# Side-chain swaps in an antibody against an archaeal SCP2 domain

The target, from an SCP2 domain-containing protein of unclassified Euryarchaeota: METFVPSPGTTMVQYFTTAFFEELAGRLNGDADWTKKAGNITAKLVLTCADRKQSFLLDIQAGKVSASEVSPDVPADFKFEGNYDAWSTLGRGEKDFQSLVMGGKLRFRGSMPKIMAIMGQMNRITALAQQVPKEF

The starting antibody Fv: VH: QVQLVQSGAEVKKPGASVKVSCKASGYTFTNYEMHWVRQAPGQGLEWMGYIYESWGETKYNEKFKGKATMTSDTSASTAYMELSSLRSDDTAVYYCARQHFGGNGLDYWGQGTTVTVSS VL: DIVMTQSPSTLSASVGDRVTITCKASQSIIEMLAWYQQKPGKAPKLLISDATSLQSGVPSRFSGSGSGTEFTLTISSLQPDDFATYFCQQDNDFRTTFGQGTKLEIK

Co-folded model of the target and the binder:
């Protein structure tokens, strides 16, 4: 049985907040797998927690990721919306991104062919998001 | 096959209300937004709002807030749009339409319901 | 709200012509633009999603292009069935905005 114990210097953030997405962006920028696979990606992702009325931009410029809190109306290549409990199942690794979208718990706007073409990179974002030390 | 079937035409007097229905079949009703779009005679398309039952959300075009009320009966796979305090400029065809799953846009539309408001 | 402006408002053309309809957004919508065809007395029909993705059953003479703020619907060789009104639509902000429409008439 494995338990999570933060190391000295580990930041604990509240899930699905500015601090969470800033930590995620930093982890992506330092991740060797992401840097190798995502260097040609330029895209804007807006992620919305609908019941908390908070939206965050992951701005990817040639693989370099920045994060900020934004209006849900900001133009983006891909937009995902869901309630906090749906996002939390993703953040805990209980459900994957595709199953939440197919089940209607997260809804999507954007080009399906284009998101499918970068699904491996999207999965890496999800994997690192799950690794961020966080409280729900 | 996806199908959206709307209730029949209505003739109303000013001040009355009307409730238009849209029965969906051929898909999982709660997994898709259901939008309402109006078209006044000889005019373009005007978005009114949507209902999304997967988490109980409605969103209205500000122009129709207070005028339109969108509800649904998930056990009957039916969306409703009620218009209150009807005026002659509410005369239009009202469509229900489903959000396209694989991209943007509205991929299936009801046949439309004509609402005529005349004194 | 994002305003969608179509041009021209009316277009006269003959069977066999190549026609182009333009849609401009008041701010970037990236590629979140749809095109519809509507015939008198009928509901609109989705032709193109995501600016370029042709819907199933739509003839290949229809194509879409553009990104950002400017978008084009092209019919490469006009057929009698294509005389209709065409609408663009954006939903980048989870709010839907339609262009005012372009009526394509027989010359």
């Amino acid at each position: 049985m494995e338990t999570f114990v933060p190391s000295p210097g580990t930041t604990m953030v509240q899930y699905f907040t500015t601090a969470f997405f800033e930590e995620l962006a930093g982890r992506l920028n330092g991740d060797a797998d992401w840097t190798k696979k995502a260097g040609n990606i330029t895209a804007k992702l807006v992620l919305t927690c609908a019941d908390r009325k908070q939206s965050f931009l992951l701005d990817i410029q040639a693989g370099k990721v920045s994060a900020s809190e934004v209006s849900p109306d900001v133009p983006a290549d891909f937009k995902f919306e869901g309630n906090y409990d749906a996002w939390s199942t993703l953040g805990r690794g209980e459900k994957d991104f595709q199953s939440l979208v197919m089940g209607g718990k997260l809804r999507f706007r954007g080009s399906m062919p284009k998101i499918m073409a970068i699904m491996g990179q999207m999965n890496r974002i999800t994997a690192l998001a799950q690794q961020v030390p966080k409280e729900f | 096959q996806v199908q959206l079937v709307q209730s029949g035409a209505e003739v109303k007097k000013p001040g009355a209300s009307v409730k238009v229905s849209c029965k969906a079949s051929g898909y999982t009703f709660t997994n898709y937004e259901m939008h309402w779009v109006r078209q006044a005679p000889g005019q373009g398309l005007e978005w009114m709002g949507y209902i999304y039952e997967s988490w109980g959300e409605t969103k209205y075009n500000e122009k129709f807030k207070g005028k339109a009320t969108m509800t649904s009966d998930t056990s009957a796979s039916t969306a409703y749009m009620e218009l209150s305090s009807l005026r002659s400029d509410d005369t239009a065809v009202y469509y229900c339409a489903r959000q396209h799953f694989g991209g943007n846009g509205l991929d299936y539309w009801g046949q439309g319901t004509t609402v005529t408001v005349s004194s | 709200d994002i305003v969608m402006t179509q041009s021209p408002s009316t277009l006269s053309a003959s069977v066999g012509d190549r026609v182009t309809i333009t849609c401009k957004a008041s701010q970037s919508i990236i590629e979140m633009l749809a095109w519809y065809q509507q015939k008198p007395g009928k509901a609109p029909k989705l032709l193109i999603s995501d600016a370029t993705s042709l819907q199933s059953g739509v003839p290949s003479r229809f194509s879409g292009s553009g990104s950002g703020t400017e978008f084009t619907l092209t019919i490469s060789s006009l057929q009698p069935d294509d005389f209709a009104t065409y609408f663009c639509q954006q939903d980048n902000d989870f709010r839907t905005t339609f262009g005012q429409g372009t009526k394509l008439e027989i010359k």

Numbering runs sequentially along each chain. Antibody residues are marked VH or VL, and unmarked residues belong to the target.

The site centred on the strand residues Arg107 and Arg109, beside Lys79 and Glu81. Around them lay a loop carrying Pro75, Ala76 and Asp77, and helical patches at Val101–Met102 and Met112–Lys114. All structures and effects described here were predicted by a structural model and, though plausible, remain unverified.

## VL I30Y

VL Ile30, in CDR-L1, rested against Pro75, Ala76 and Asp77. Swapping it for tyrosine was predicted to strengthen binding, and this mutant became the working design. The ring touched the same residues, probably covering the loop more fully.

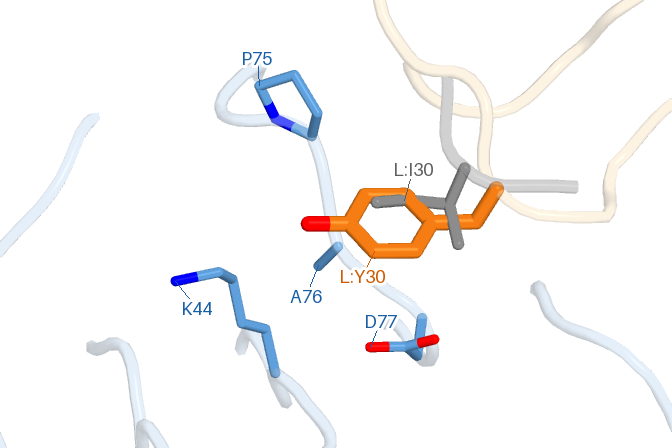
VL I30Y, with the old side chain in gray, the new one in orange, and target residues including Pro75, Ala76 and Asp77 in blue. Dashes in these pictures mark polar contacts in a single prediction; only those that persist from model to model count as bonds in the text.

## VL N92Y

VL Asn92 hydrogen-bonded to the Ala76 backbone and, through its own backbone, to Lys79. With tyrosine here, predicted binding was far weaker. The Ala76 bond survived, but the Lys79 bond gave way to packing, and VL Met32 left Asp77. The ring may have fitted poorly in these surroundings.

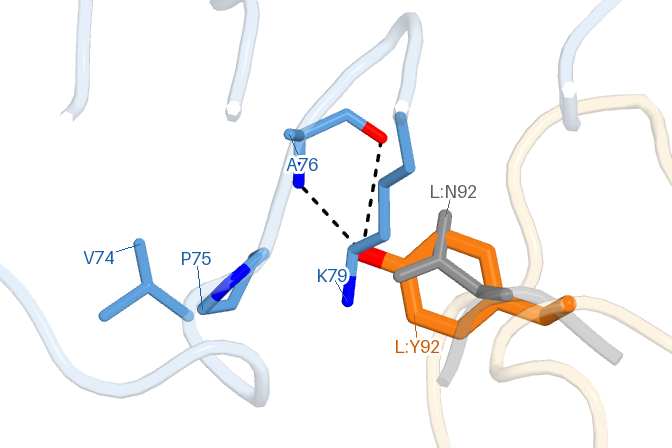
VL N92Y beside Pro75, Ala76 and Lys79.

## VH S54Y, VL E31Q and VL D50N

VH Ser54 bonded to the Gly104 backbone, VL Glu31 formed a salt bridge with Lys114, and VL Asp50 touched Ser111 and bonded to the Met112 backbone. Together, the swaps were predicted to be deleterious.

VH Tyr54 traded its Gly104 bond for one to Lys105, VL Gln31 only grazed Lys114, and VL Asn50 lost the Met112 bond. Any of these polar losses could have contributed.

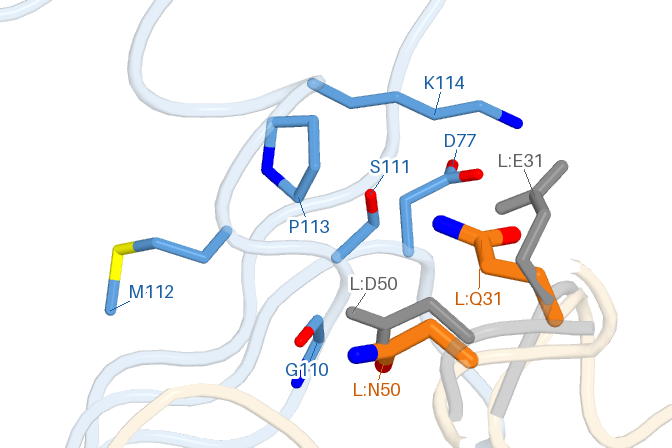
VL D50N and E31Q near Ser111, Met112 and Lys114.

## VH Q99F

VH Gln99, in CDR-H3, lay against Arg109 and hydrogen-bonded to it. Phenylalanine was predicted to be neutral, leaving the working design unchanged. Its ring also lay against Arg109, so aromatic contact with the cation may have compensated for the missing bond.

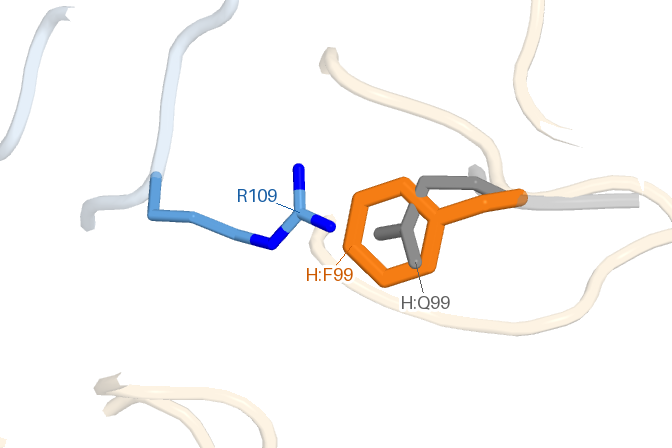
VH Q99F next to Arg109.

## VH F101M, VL Y30E and VL E31D

VH Phe101 touched Val101 and Met102, VL Tyr30 covered the Pro75 loop, and VL Glu31 paired with Lys114. This mutant's predicted binding was much weaker.

VH Met101 retained only Met102, and VL Asp31 bonded to Ser111 instead of reaching Lys114. VL Glu30 lost Pro75 and Ala76 while placing a negative charge beside Asp77. Lost packing and unfavourable charges probably added up.

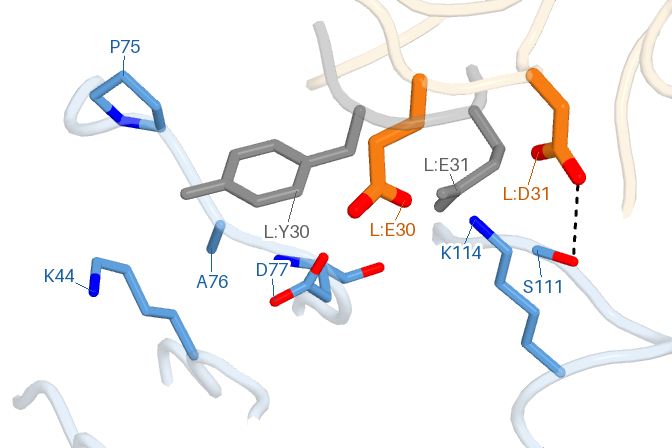
VL Y30E and E31D with Pro75, Asp77, Ser111 and Lys114.

## VH F101W

VH Phe101, lying on Val101 and Met102, was enlarged to tryptophan. Predicted binding stayed about the same, and the swap was not kept. The larger ring met the same residues, apparently finding nothing more to grip.

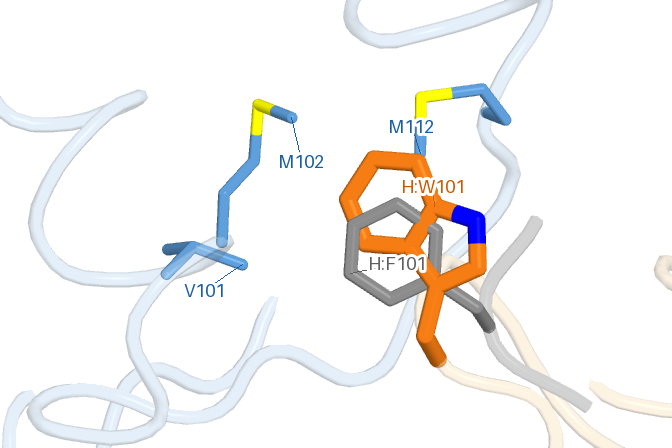
VH F101W with Val101, Met102 and Met112.

## VL D93K

VL Asp93 sat against another acid, Asp73. Reversing its charge was predicted to weaken binding. The lysine formed no salt bridge with Asp73 and merely brushed Glu81. Neighbouring VL Asn92 lost its Ala76 bond and bonded differently to Lys79, suggesting that CDR-L3 had been disturbed.

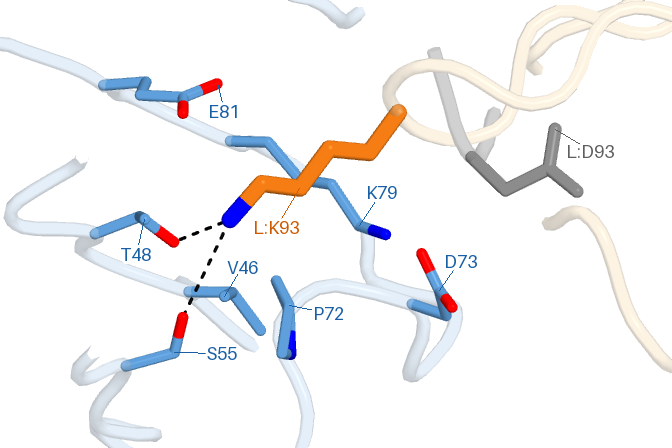
VL D93K amid Asp73, Lys79 and Glu81.

## VL Y30D

Aspartate replaced the VL Tyr30 ring that covered Pro75, Ala76 and Asp77. The swap was predicted to be strongly deleterious. The model gave no reliable placement, so new contacts could not be read, although lost packing and repulsion from Asp77 were plausible causes.

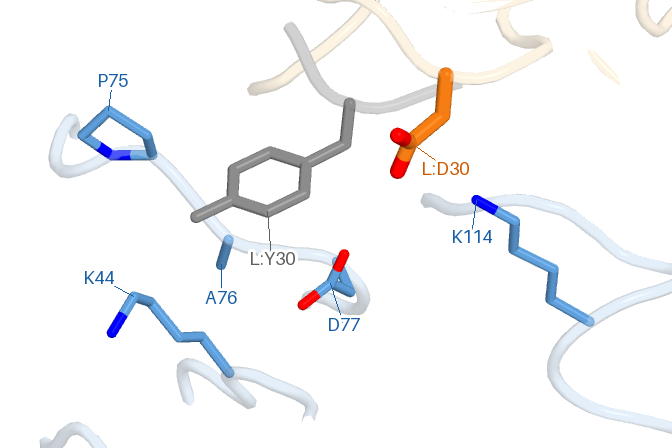
VL Y30D with Pro75, Ala76 and Asp77.

## VL D91W

VL Asp91 formed a salt bridge with Arg109. Predicted binding was weaker with tryptophan in its place. The ring touched Arg109, but the bridge vanished and VH Gln99 also lost hold of that arginine. Packing here seemed a poor substitute for charge.

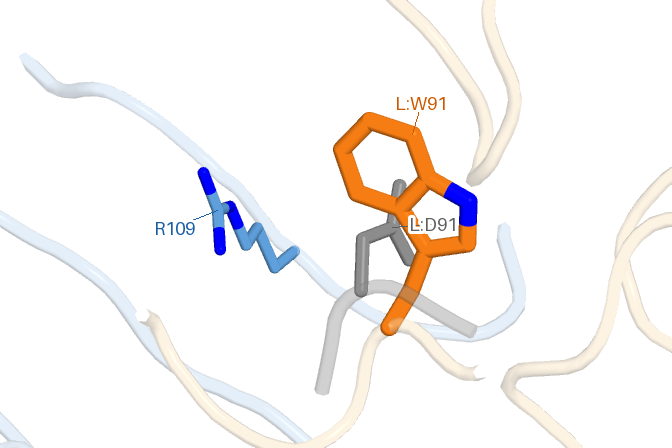
VL D91W beside Arg109.

## VL Y30R, N92Y and F94R

VL Tyr30 covered the Pro75 loop, VL Asn92 bonded to Ala76 and Lys79, and VL Phe94 spanned Lys79, Glu81, Arg107 and Arg109. Replacing all three was predicted to weaken binding greatly.

VL Arg30 paired with Asp77 and VL Arg94 with Glu81, but the latter also approached the positive Arg107. VL Tyr92 touched Pro75 without the old hydrogen bonds. The new salt bridges apparently could not repay these costs.

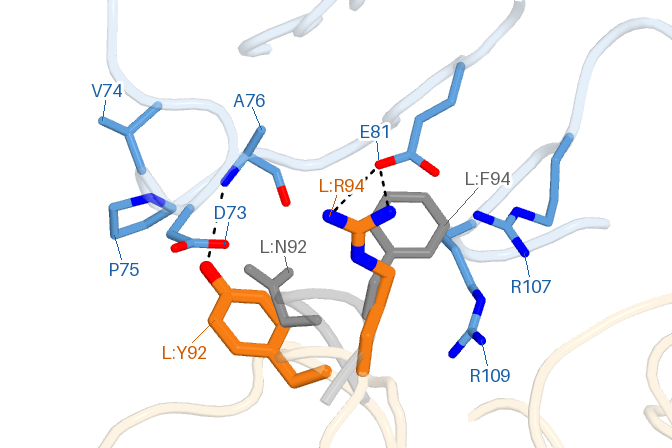
VL F94R and N92Y with Pro75, Glu81, Arg107 and Arg109.

## VH N31T, VH F101W and VL Q27K

VH Asn31 bonded to the Met102 backbone and touched Gly104, VH Phe101 lay on Val101 and Met102, and VL Gln27 skimmed Pro75. The combination was predicted to be neutral and was not adopted.

VH Thr31 kept only Gly104, VH Trp101 preserved the old contacts, and VL Lys27 found no lasting partner. The bond to Met102 seemed dispensable in this setting.

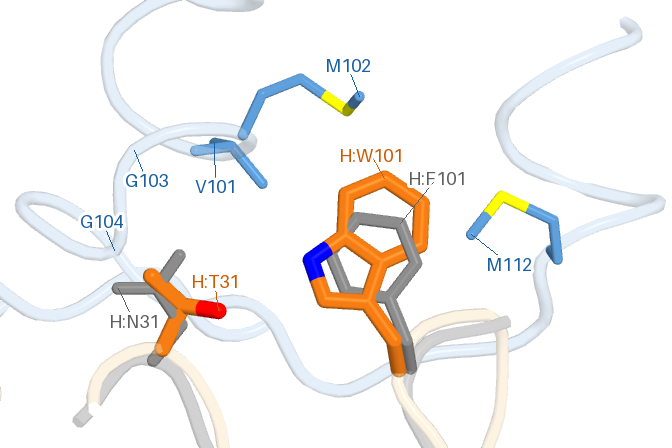
VH F101W and N31T around Val101, Met102 and Gly104.

## VH Q99F, VH F101K and VL D93N

VH Gln99 bonded to Arg109, VH Phe101 touched Val101 and Met102, and VL Asp93 abutted Asp73. These swaps were predicted to be beneficial, and all three entered the working design.

VH Phe99 lay against Arg109, while VH Lys101 touched Met102 and hydrogen-bonded to the Val101 backbone. VL Asn93 made only glancing contact with Asp73 and Lys79. Since VH Q99F alone had been neutral, the new bond or the removal of an acid near Asp73 may have helped, but neither was isolated.

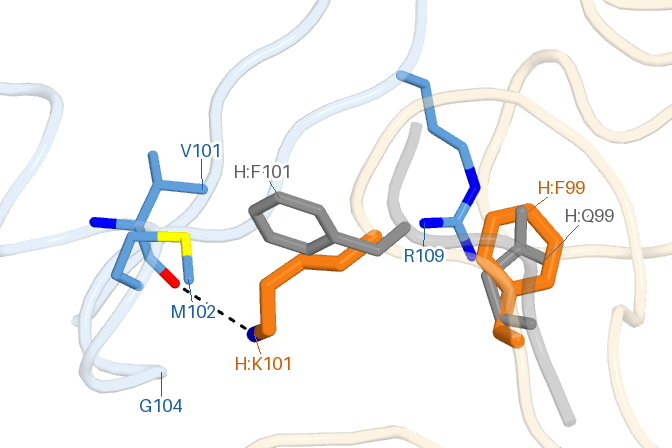
VH F101K and Q99F with Val101, Met102 and Arg109.

## VH G102F, VL T52S and VL N92Y

VH Gly102 scarcely reached Met112, VL Thr52 had no stable target contact, and VL Asn92 now bonded to Lys79 through both backbone and side chain. Predicted binding was essentially unchanged, so the working design stood.

VH Phe102 reached Val101, Met102 and Met112, VL Ser52 stayed unengaged, and VL Tyr92 touched Lys79 and bonded to the Ala76 backbone. VL N92Y had been very costly alone, so the added packing may have offset it, or the updated background tolerated it better.

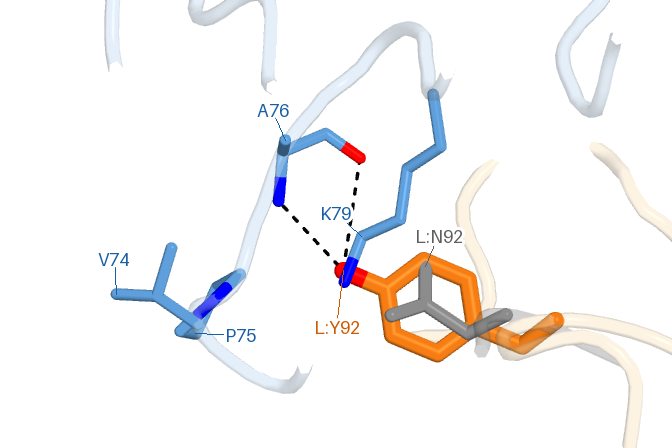
VL N92Y near Val74, Pro75, Ala76 and Lys79.

## VH N31V, VH W55R and VL D91Y

VH Asn31 bonded to the Met102 backbone, and VL Asp91 paired with Arg109. VH Trp55 spread across Glu81, Gly82, Asn83, Lys105 and Arg107. The three swaps were predicted to weaken binding.

VH Val31 made only faint contact, and VL Tyr91 touched Arg109 without a salt bridge. VH Arg55 paired with Asp85 but gave up the broad packing and approached the positive Lys105. The cost may well have been shared.

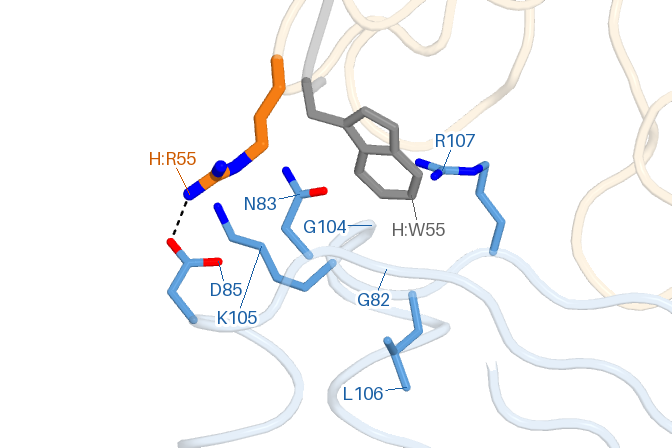
VH W55R among Asn83, Asp85, Lys105 and Arg107.

## VH E57S

VH Glu57 formed a salt bridge with Arg107 while sitting near the like-charged Glu81. Shortening it to serine was predicted to be deleterious. Serine made no persistent contact, suggesting that the bridge had been worth more than relief from repulsion.

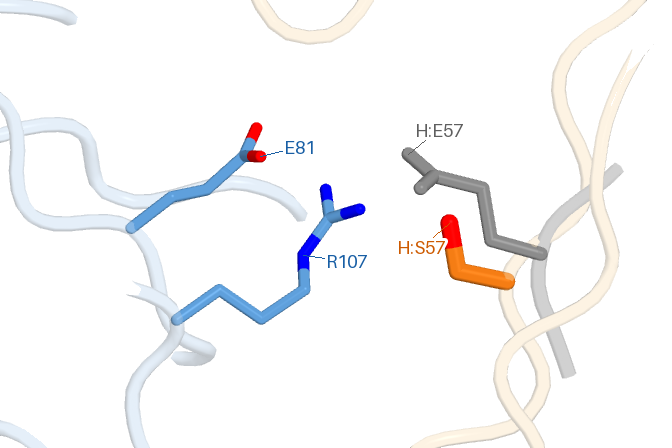
VH E57S with Glu81 and Arg107.

## VH Y52F, VH W55D and VL N92D

VH Tyr52 bonded to the Gly104 backbone, VH Trp55 covered the patch around Gly82, and VL Asn92 bonded to Lys79. For this mutant, predicted binding was weaker.

VH Phe52 kept its packing but lost the bond, and VL Asp92 held Lys79 only through its backbone. VH Asp55 paired with Arg107 while VH Glu33 lost its own bridge there, probably leaving little to compensate for the missing ring.

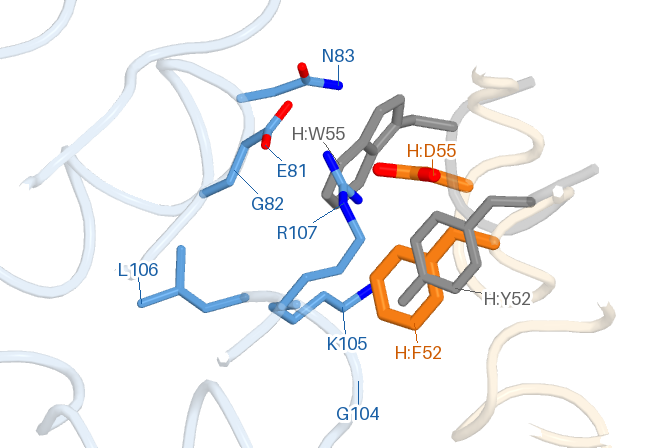
VH W55D and Y52F with Glu81, Gly104 and Arg107.

## The final design and what this target wants

The best design overall carried VL I30Y, VL D93N, VH Q99F and VH F101K: VH: QVQLVQSGAEVKKPGASVKVSCKASGYTFTNYEMHWVRQAPGQGLEWMGYIYESWGETKYNEKFKGKATMTSDTSASTAYMELSSLRSDDTAVYYCARFHKGGNGLDYWGQGTTVTVSS VL: DIVMTQSPSTLSASVGDRVTITCKASQSIYEMLAWYQQKPGKAPKLLISDATSLQSGVPSRFSGSGSGTEFTLTISSLQPDDFATYFCQQDNNFRTTFGQGTKLEIK

Its predicted binding was far stronger than that of the starting antibody, and its interface was modelled with confidence.

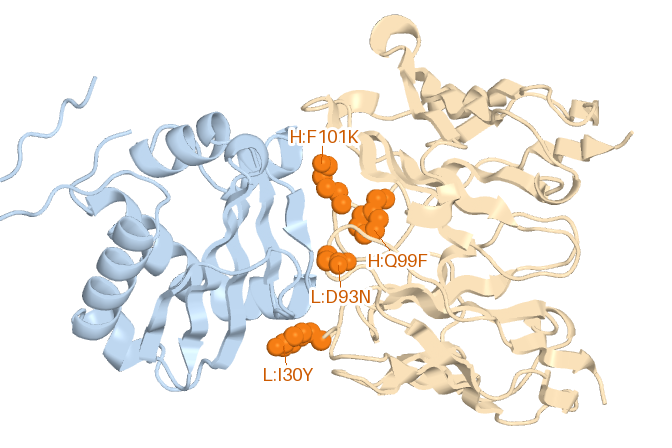
The final complex, with the target in pale blue, the antibody in pale orange and the changed side chains as orange spheres.

The predictions favoured surrounding Arg107 and Arg109 with acids and aromatic rings. VH Glu33, VH Glu57 and VL Asp91 supplied the charge, while VH Tyr50, VH Tyr52, VH Trp55 and VL Phe94 supplied packing. Glutamine and phenylalanine served about equally at VH 99.

At the edges, they favoured tyrosine at VL 30 over the Pro75 loop, the only swap predicted to be beneficial alone. Asparagine was the safer choice at VL 92. Lysine at VH 101 and asparagine at VL 93 were supported only in combination with VH Q99F.

They argued against an acid at VL 30 beside Asp77, lysine at VL 93, and giving up the salt bridges at VH 57 or VL 91. Mutants that replaced VH Trp55, VL Phe94 or VL Glu31 also had weaker predicted binding, although each carried other swaps, and in those mutants even new salt bridges did not make up the loss.